Designing a minibinder against single-stranded DNA-binding protein

A tryptophan on a beta strand is the landmark of this site on single-stranded DNA-binding protein, which coats and protects unwound DNA. Everything said here about binding is inferred from computed structures, and neither structures nor outcomes are measured.

Target sequence: MFNKVILIGRLGQNAEAKTAQNNKEYVVLNIATQESWKNDKGEYETRTEWHRVFAWRNLSKFAKTLQKGQLITLEGTLRYREVEDEVEGTTFKHRIAEVHADSMKRLSKIEAADDPSDGAGDE

Starting minibinder, 88 residues: GEEDEELEREFRAWNAYSRLSRIIDLFAYAVRENGLDDEEQRRQFRRIARRLLKRAKRYLRRAPDEFYRRRYRRLIRALRRLLRRLNQ

Structure prediction before any mutation:
């Protein structure tokens, strides 16, 4: 059996540090991924998907430093969690998809490729 | 930067709409499944419909563009249809 999610995307908000019922810290990230394609009229369409990502234990220490707009790559496990909403005393329950991160890295911002660039890092 | 702030605005708009849309879909399903035979249940459903309608109208006023305004208007129409059925 196998369950793996790989995402490369940007944070929509600063990382949110939270505390679970067992007093363990975790971090919530909201990651945008985008796909663009040309439609039948020759116009570009873009779709943004939002992914809720959780980082636990040692990974949360890194994750809580992440800020909105930053580009990251991560690997994790797809899981589902029950969420409740209450309206006038009635509870509505549904399941949402989540990604529990196993690893992640901060990436450099990718610049537009309009101009050739000889940019190189010094060592 | 401005791009980062725009991305945050996009997230907030999507989050607000998706949550409200999800609740309304679940509510519509609950109304369909319960058959409307119990007057106390109908009264409770009417309270929920009115609360959700008030929220959807507020979100429509705050919508960031025509894309979301169209979507909130669709939610409002759905709630009005449910409320009409609940009043019969």
């Amino acid at each position: 059996m196998f369950n793996k999610v790989i995402l490369i995307g940007r944070l929509g908000q600063n990382a949110e540090a939270k505390t679970a019922q067992n007093n363990k810290e975790y971090v919530v990230l909201n990651i945008a991924t985008q796909e663009s394609w040309k439609n039948d009229k020759g116009e570009y369409e873009t779709r943004t998907e939002w992914h809720r990502v959780f980082a636990w234990r040692n990974l949360s220490k890194f994750a809580k430093t992440l800020q909105k707009g930053q580009l990251i790559t991560l690997e994790g496990t797809l899981r589902y969690r029950e969420v409740e909403d209450e309206v006038e005393g009635t509870t509505f329950k549904h399941r949402i998809a989540e990604v529990h991160a196993d690893s992640m890295k901060r990436l450099s911002k990718i610049e537009a490729a309009d101009d050739p660039s000889d940019g190189a890092g010094d060592e | 930067g401005e791009e980062d702030e725009e991305l945050e605005r996009e997230f907030r708009a999507w989050n607000a709409y998706s949550r409200l849309s999800r609740i309304i879909d679940l509510f519509a399903y609950a109304v369909r499944e319960n058959g409307l035979d119990d007057e106390e249940q109908r009264r409770q459903f009417r309270r929920i419909a009115r609360r959700l309608l008030k929220r959807a109208k507020r979100y429509l006023r705050r919508a960031p563009d025509e894309f979301y305004r169209r979507r909130y208007r669709r939610l409002i129409r759905a709630l009005r249809r449910l409320l009409r059925r609940l009043n019969q």

That tryptophan is target W50, and binder L7, E10, F11 and W14 gather around it from helix 1. Nearby, binder D4 and E8 meet target K68 in a loop. Farther along, helix 1 joins helix 2 to cover a second patch, the target's strands and loop from D85 to H94. Each candidate is compared with the parent, meaning the best design so far.

1. With I48H in place, predicted binding is far weaker than for the parent. Binder I48, on helix 2, nestles against target V87, T90 and F92, whereas the histidine candidate has no reliable bound arrangement. A flat, polar ring probably suits this largely nonpolar surface poorly. The parent keeps I48.

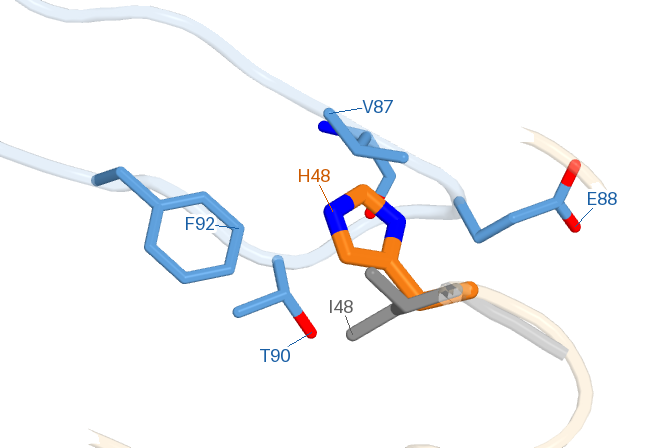
I48H, laid onto the parent's pose, beside target V87, T90 and F92, with the old side chain gray, the new one orange and target residues blue. Dashes in these pictures mark polar contacts in a single prediction; only those that persist from model to model count as bonds in the text.

2. What I23V does in the model, basically, is reduce binding sharply. Binder I23, on helix 1, rests against target D85. Valine is just one carbon smaller, yet the binder can no longer be placed with confidence. Lost reach may matter, though that contact hardly explains so large a drop. I23 stays.

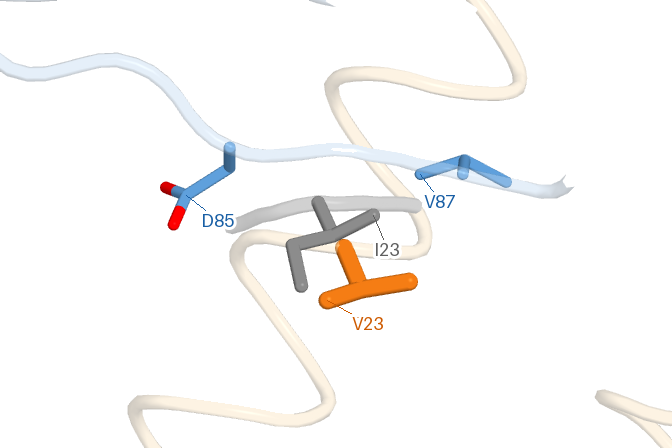
I23V near target D85 and V87.

3. If Q44N were made, binding would probably be compromised, the model predicts. From helix 2, binder Q44 hydrogen-bonds to target T90 and the backbone of E88. Asparagine offers the same amide on a shorter stalk and yields no dependable pose, suggesting that it cannot span the gap. Q44 is retained.

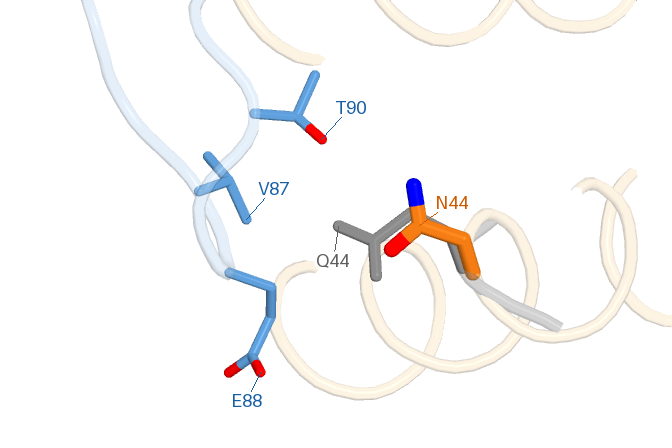
Q44N, overlaid on the parent's pose, with target V87, E88 and T90.

4. On this prediction, E8D would make binding weaker. Binder E8, on helix 1, both lies against target K68 and forms a salt bridge with it. Aspartate keeps the bridge and adds a hydrogen bond to target Q13, but the packing goes, as does the salt bridge between binder R51 and target E88. The new bond apparently fails to repay those losses, and the change is dropped.

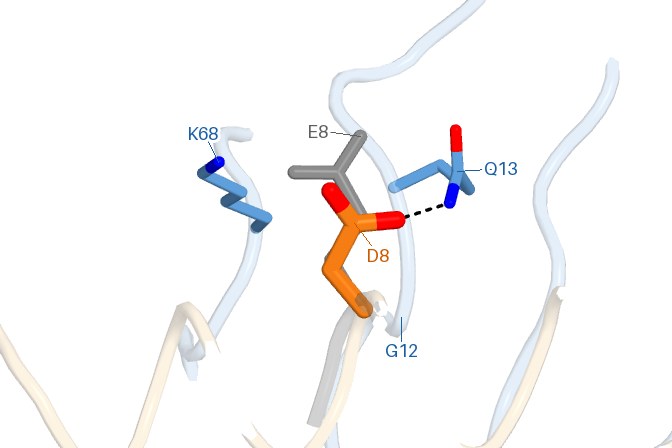
E8D among target G12, Q13 and K68.

5. The E10A candidate is expected to show much weaker binding than the parent. Binder E10 hydrogen-bonds to target T48 and leans on both T48 and W50. With alanine, the binder's placement becomes uncertain, plausibly because a methyl group offers little reach and no hydrogen bond. E10 remains.

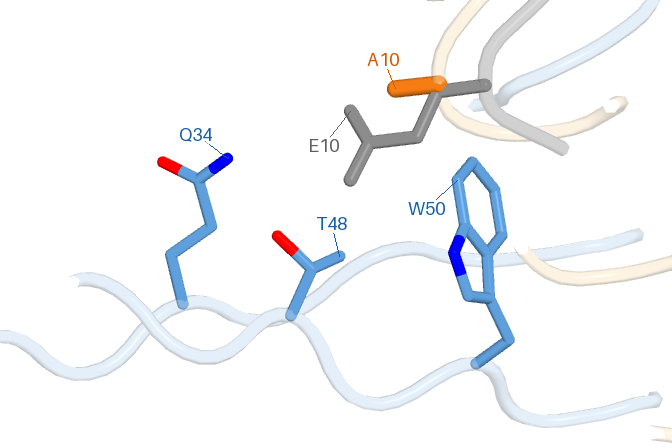
E10A facing target Q34, T48 and W50.

6. According to the prediction, F11V makes the binder far worse at holding the target. The ring of binder F11 spreads across target Q13, N30 and W50. Small, branched valine probably cannot cover that surface, and no convincing complex emerges. The parent keeps F11.

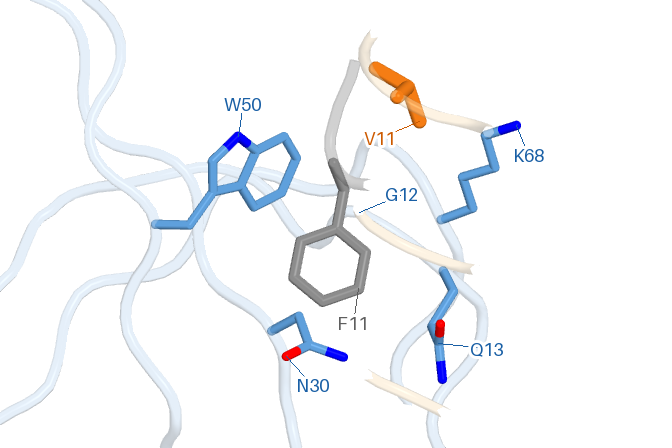
F11V with target Q13, N30 and W50.

7. With E3Y in place, computed binding is about the same as for the parent. Binder E3, near the start of helix 1, has no consistent contact with the target, while tyrosine reaches target R10. An added contact at the rim need not bring a gain, and the change is not carried forward.

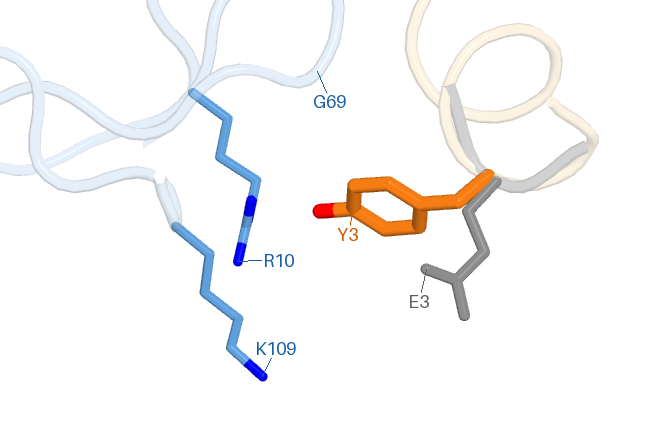
E3Y near target R10, G69 and K109.

8. What D4A does, basically, is boost predicted binding. Binder D4 sits against target K68 and G69 without forming a salt bridge, and alanine touches only K68. The contacts alone do not explain the gain. Alanine may favor the helix, or avoid the cost of drawing an unpaired charge out of water. This candidate becomes the parent.

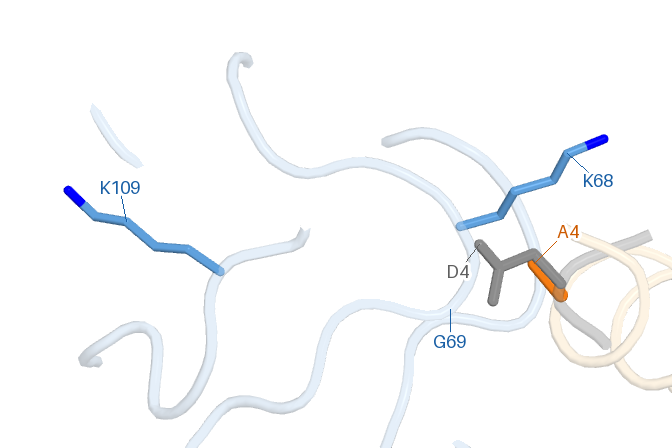
D4A beside target K68, G69 and K109.

9. If I23P were made, modelled binding would probably suffer. Proline gives up isoleucine's contact with target D85 and only grazes V87. Binder R19 loses its salt bridge to target D85, while binder I48 and R51 part from target F92 and V87, respectively. New contacts, binder F11 with target G12 and binder A30 with target F92, do not compensate. Like valine, proline lacks isoleucine's reach, and it may also distort the helix. I23 stays.

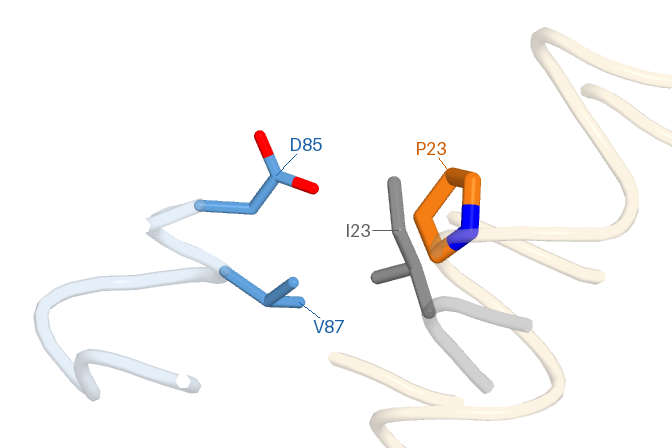
I23P alongside target D85 and V87.

10. On this prediction, F11K would make binding much weaker. Lysine replaces the ring lying on target Q13, N30 and W50 with a flexible, charged chain, and the model finds no trustworthy pose. Length alone seems no substitute for a broad nonpolar face, and F11 is kept.

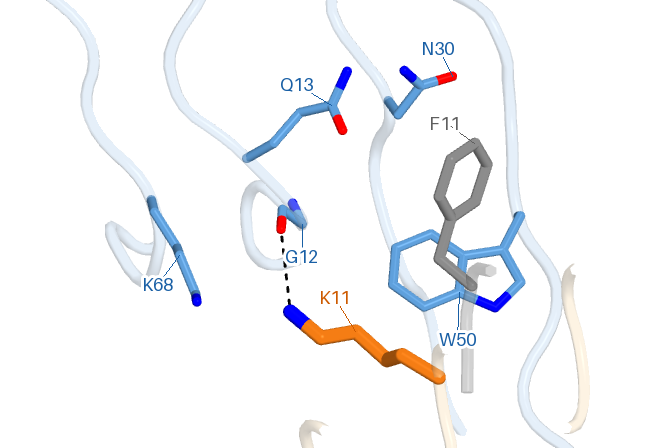
F11K near target Q13, N30, W50 and K68.

11. The A4P candidate is expected to bind on par with the parent. Proline keeps the contact with target K68 and regains the one with G69. A helix often tolerates proline in its first turn, and the tie fits the idea that shedding aspartate matters more here than having alanine specifically. The parent retains A4.

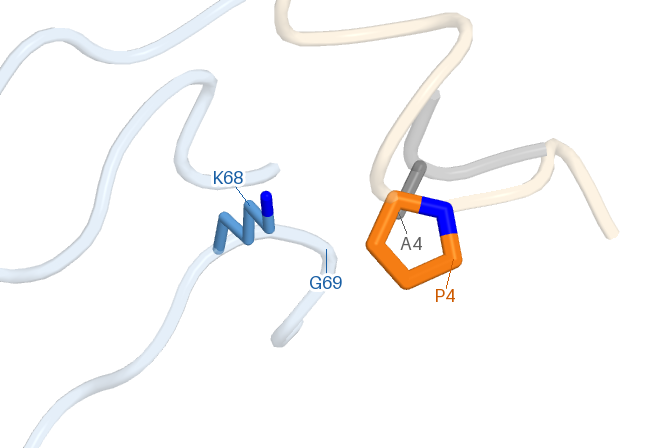
A4P next to target K68 and G69.

12. According to the prediction, F11L leaves the binder much worse at holding the target. Leucine is hydrophobic and comfortable in a helix, yet the fit against target Q13, N30 and W50 gives way to an uncertain pose. Taken with valine and lysine, this points to a need for the flat aromatic ring. F11 stays.

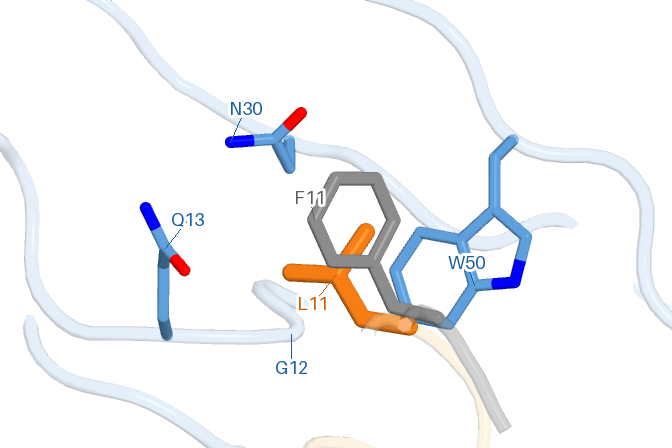
F11L beside target G12, Q13, N30 and W50.

13. With A30R in place, predicted binding is stronger than for the parent. Binder A30, on helix 1, only brushes target F92. Arginine lies against that ring and hydrogen-bonds to the backbone of target T91. Its long chain and polar tip seem well matched to a strand offering both a nonpolar side chain and an accessible backbone. This candidate, carrying D4A/A30R, becomes the parent.

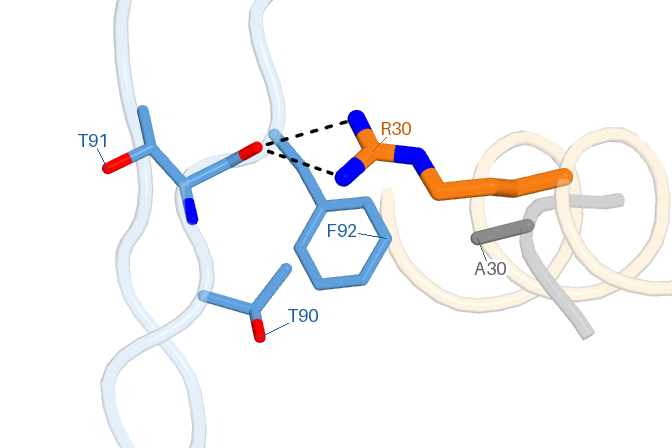
A30R with target T90, T91 and F92.

14. What W14Y does, basically, is leave computed binding as it was. Both tryptophan and tyrosine at binder position 14 rest on target W50, so a smaller aromatic side chain appears sufficient. With no clear gain, W14 remains.

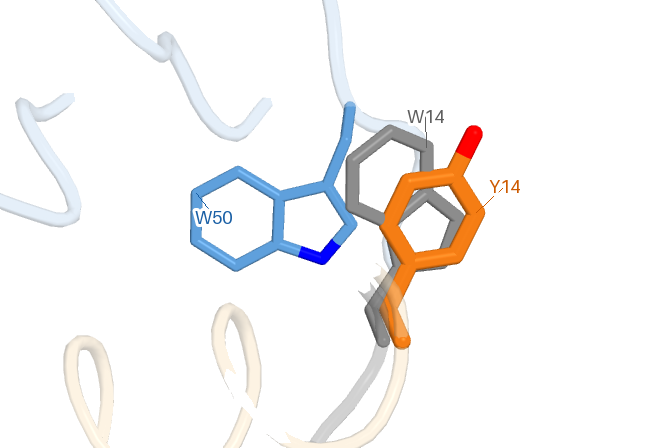
W14Y next to target W50.

15. If L26I were made, predicted binding would probably be almost untouched. On helix 1, isoleucine meets target F92 and H94 as leucine does, presumably because it offers similar nonpolar bulk. Binder E10 loses its packing against target T48 at no evident cost. The parent keeps L26.

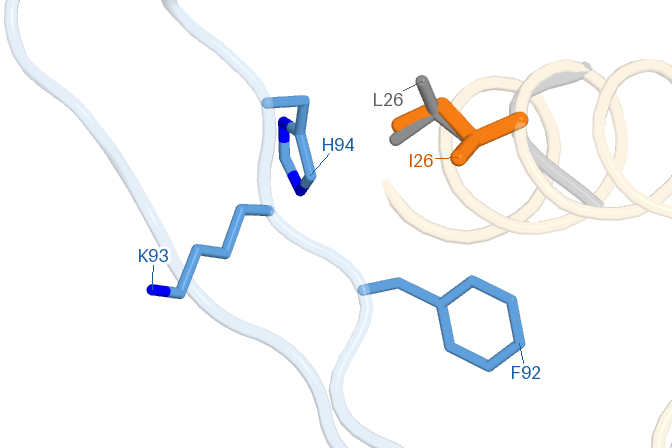
L26I facing target F92, K93 and H94.

16. On this prediction, E5D would make binding essentially no different. In the parent, binder E5 on helix 1 forms a salt bridge with target K68, and aspartate preserves it. The flexible lysine can probably accommodate either length of acid. E5 is retained.

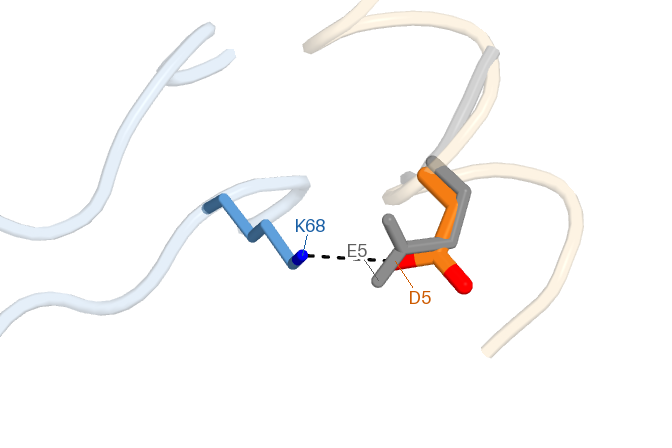
E5D near target K68.

17. The E10D candidate is predicted to show binding on par with the parent. Aspartate gives up the contacts with target T48 but stays against W50 and hydrogen-bonds to it, while binder L7 loses touch with target G12. Set beside E10A, this suggests that the position needs a hydrogen-bonding side chain but can switch partners. E10 stays.

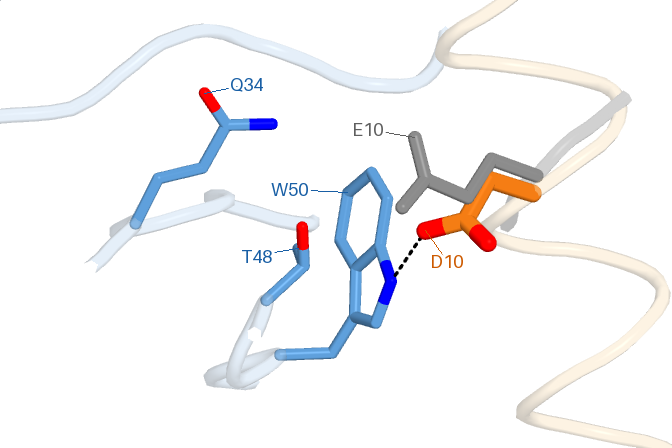
E10D with target Q34, T48 and W50.

The best design overall carries D4A/A30R and is predicted to bind far better than the starting design, with a confidently modelled interface.

Final sequence: GEEAEELEREFRAWNAYSRLSRIIDLFAYRVRENGLDDEEQRRQFRRIARRLLKRAKRYLRRAPDEFYRRRYRRLIRALRRLLRRLNQ

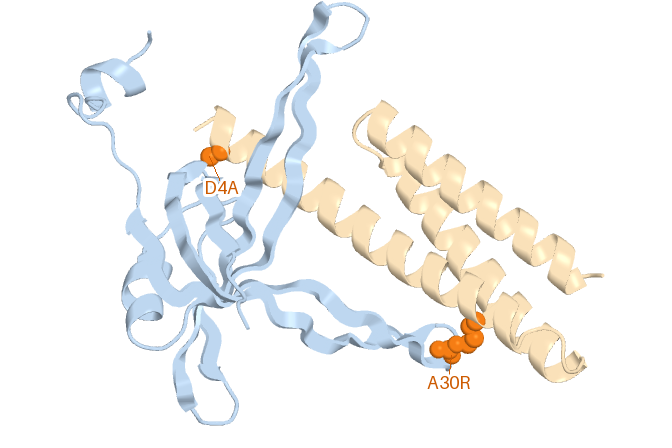
The final complex, with the target pale blue, the binder pale orange and the side chains changed by D4A/A30R as orange spheres.

Around target W50, the predictions favor phenylalanine at binder position 11, an aromatic ring at 14 and a hydrogen-bonding acid at 10. Beside target K68, they favor a small, uncharged residue at binder position 4, either acid at 5 and glutamate at 8.

On the target patch from D85 to H94, they favor isoleucine at binder positions 23 and 48, leucine or isoleucine at 26, and long polar side chains that reach the target's backbone, arginine at 30 and glutamine at 44. Binder L7, F27 and L52 add packing, and R19, R22 and R51 add polar links, though no candidate tests them directly.

The predictions argue against replacing the binder's F11 ring with a nonaromatic side chain, trimming E10 to alanine, shortening E8, I23 or Q44, and placing proline at 23 or histidine at 48. At several of these positions, even a chemically similar residue weakens predicted binding, so shape and reach appear to matter as much as chemical class.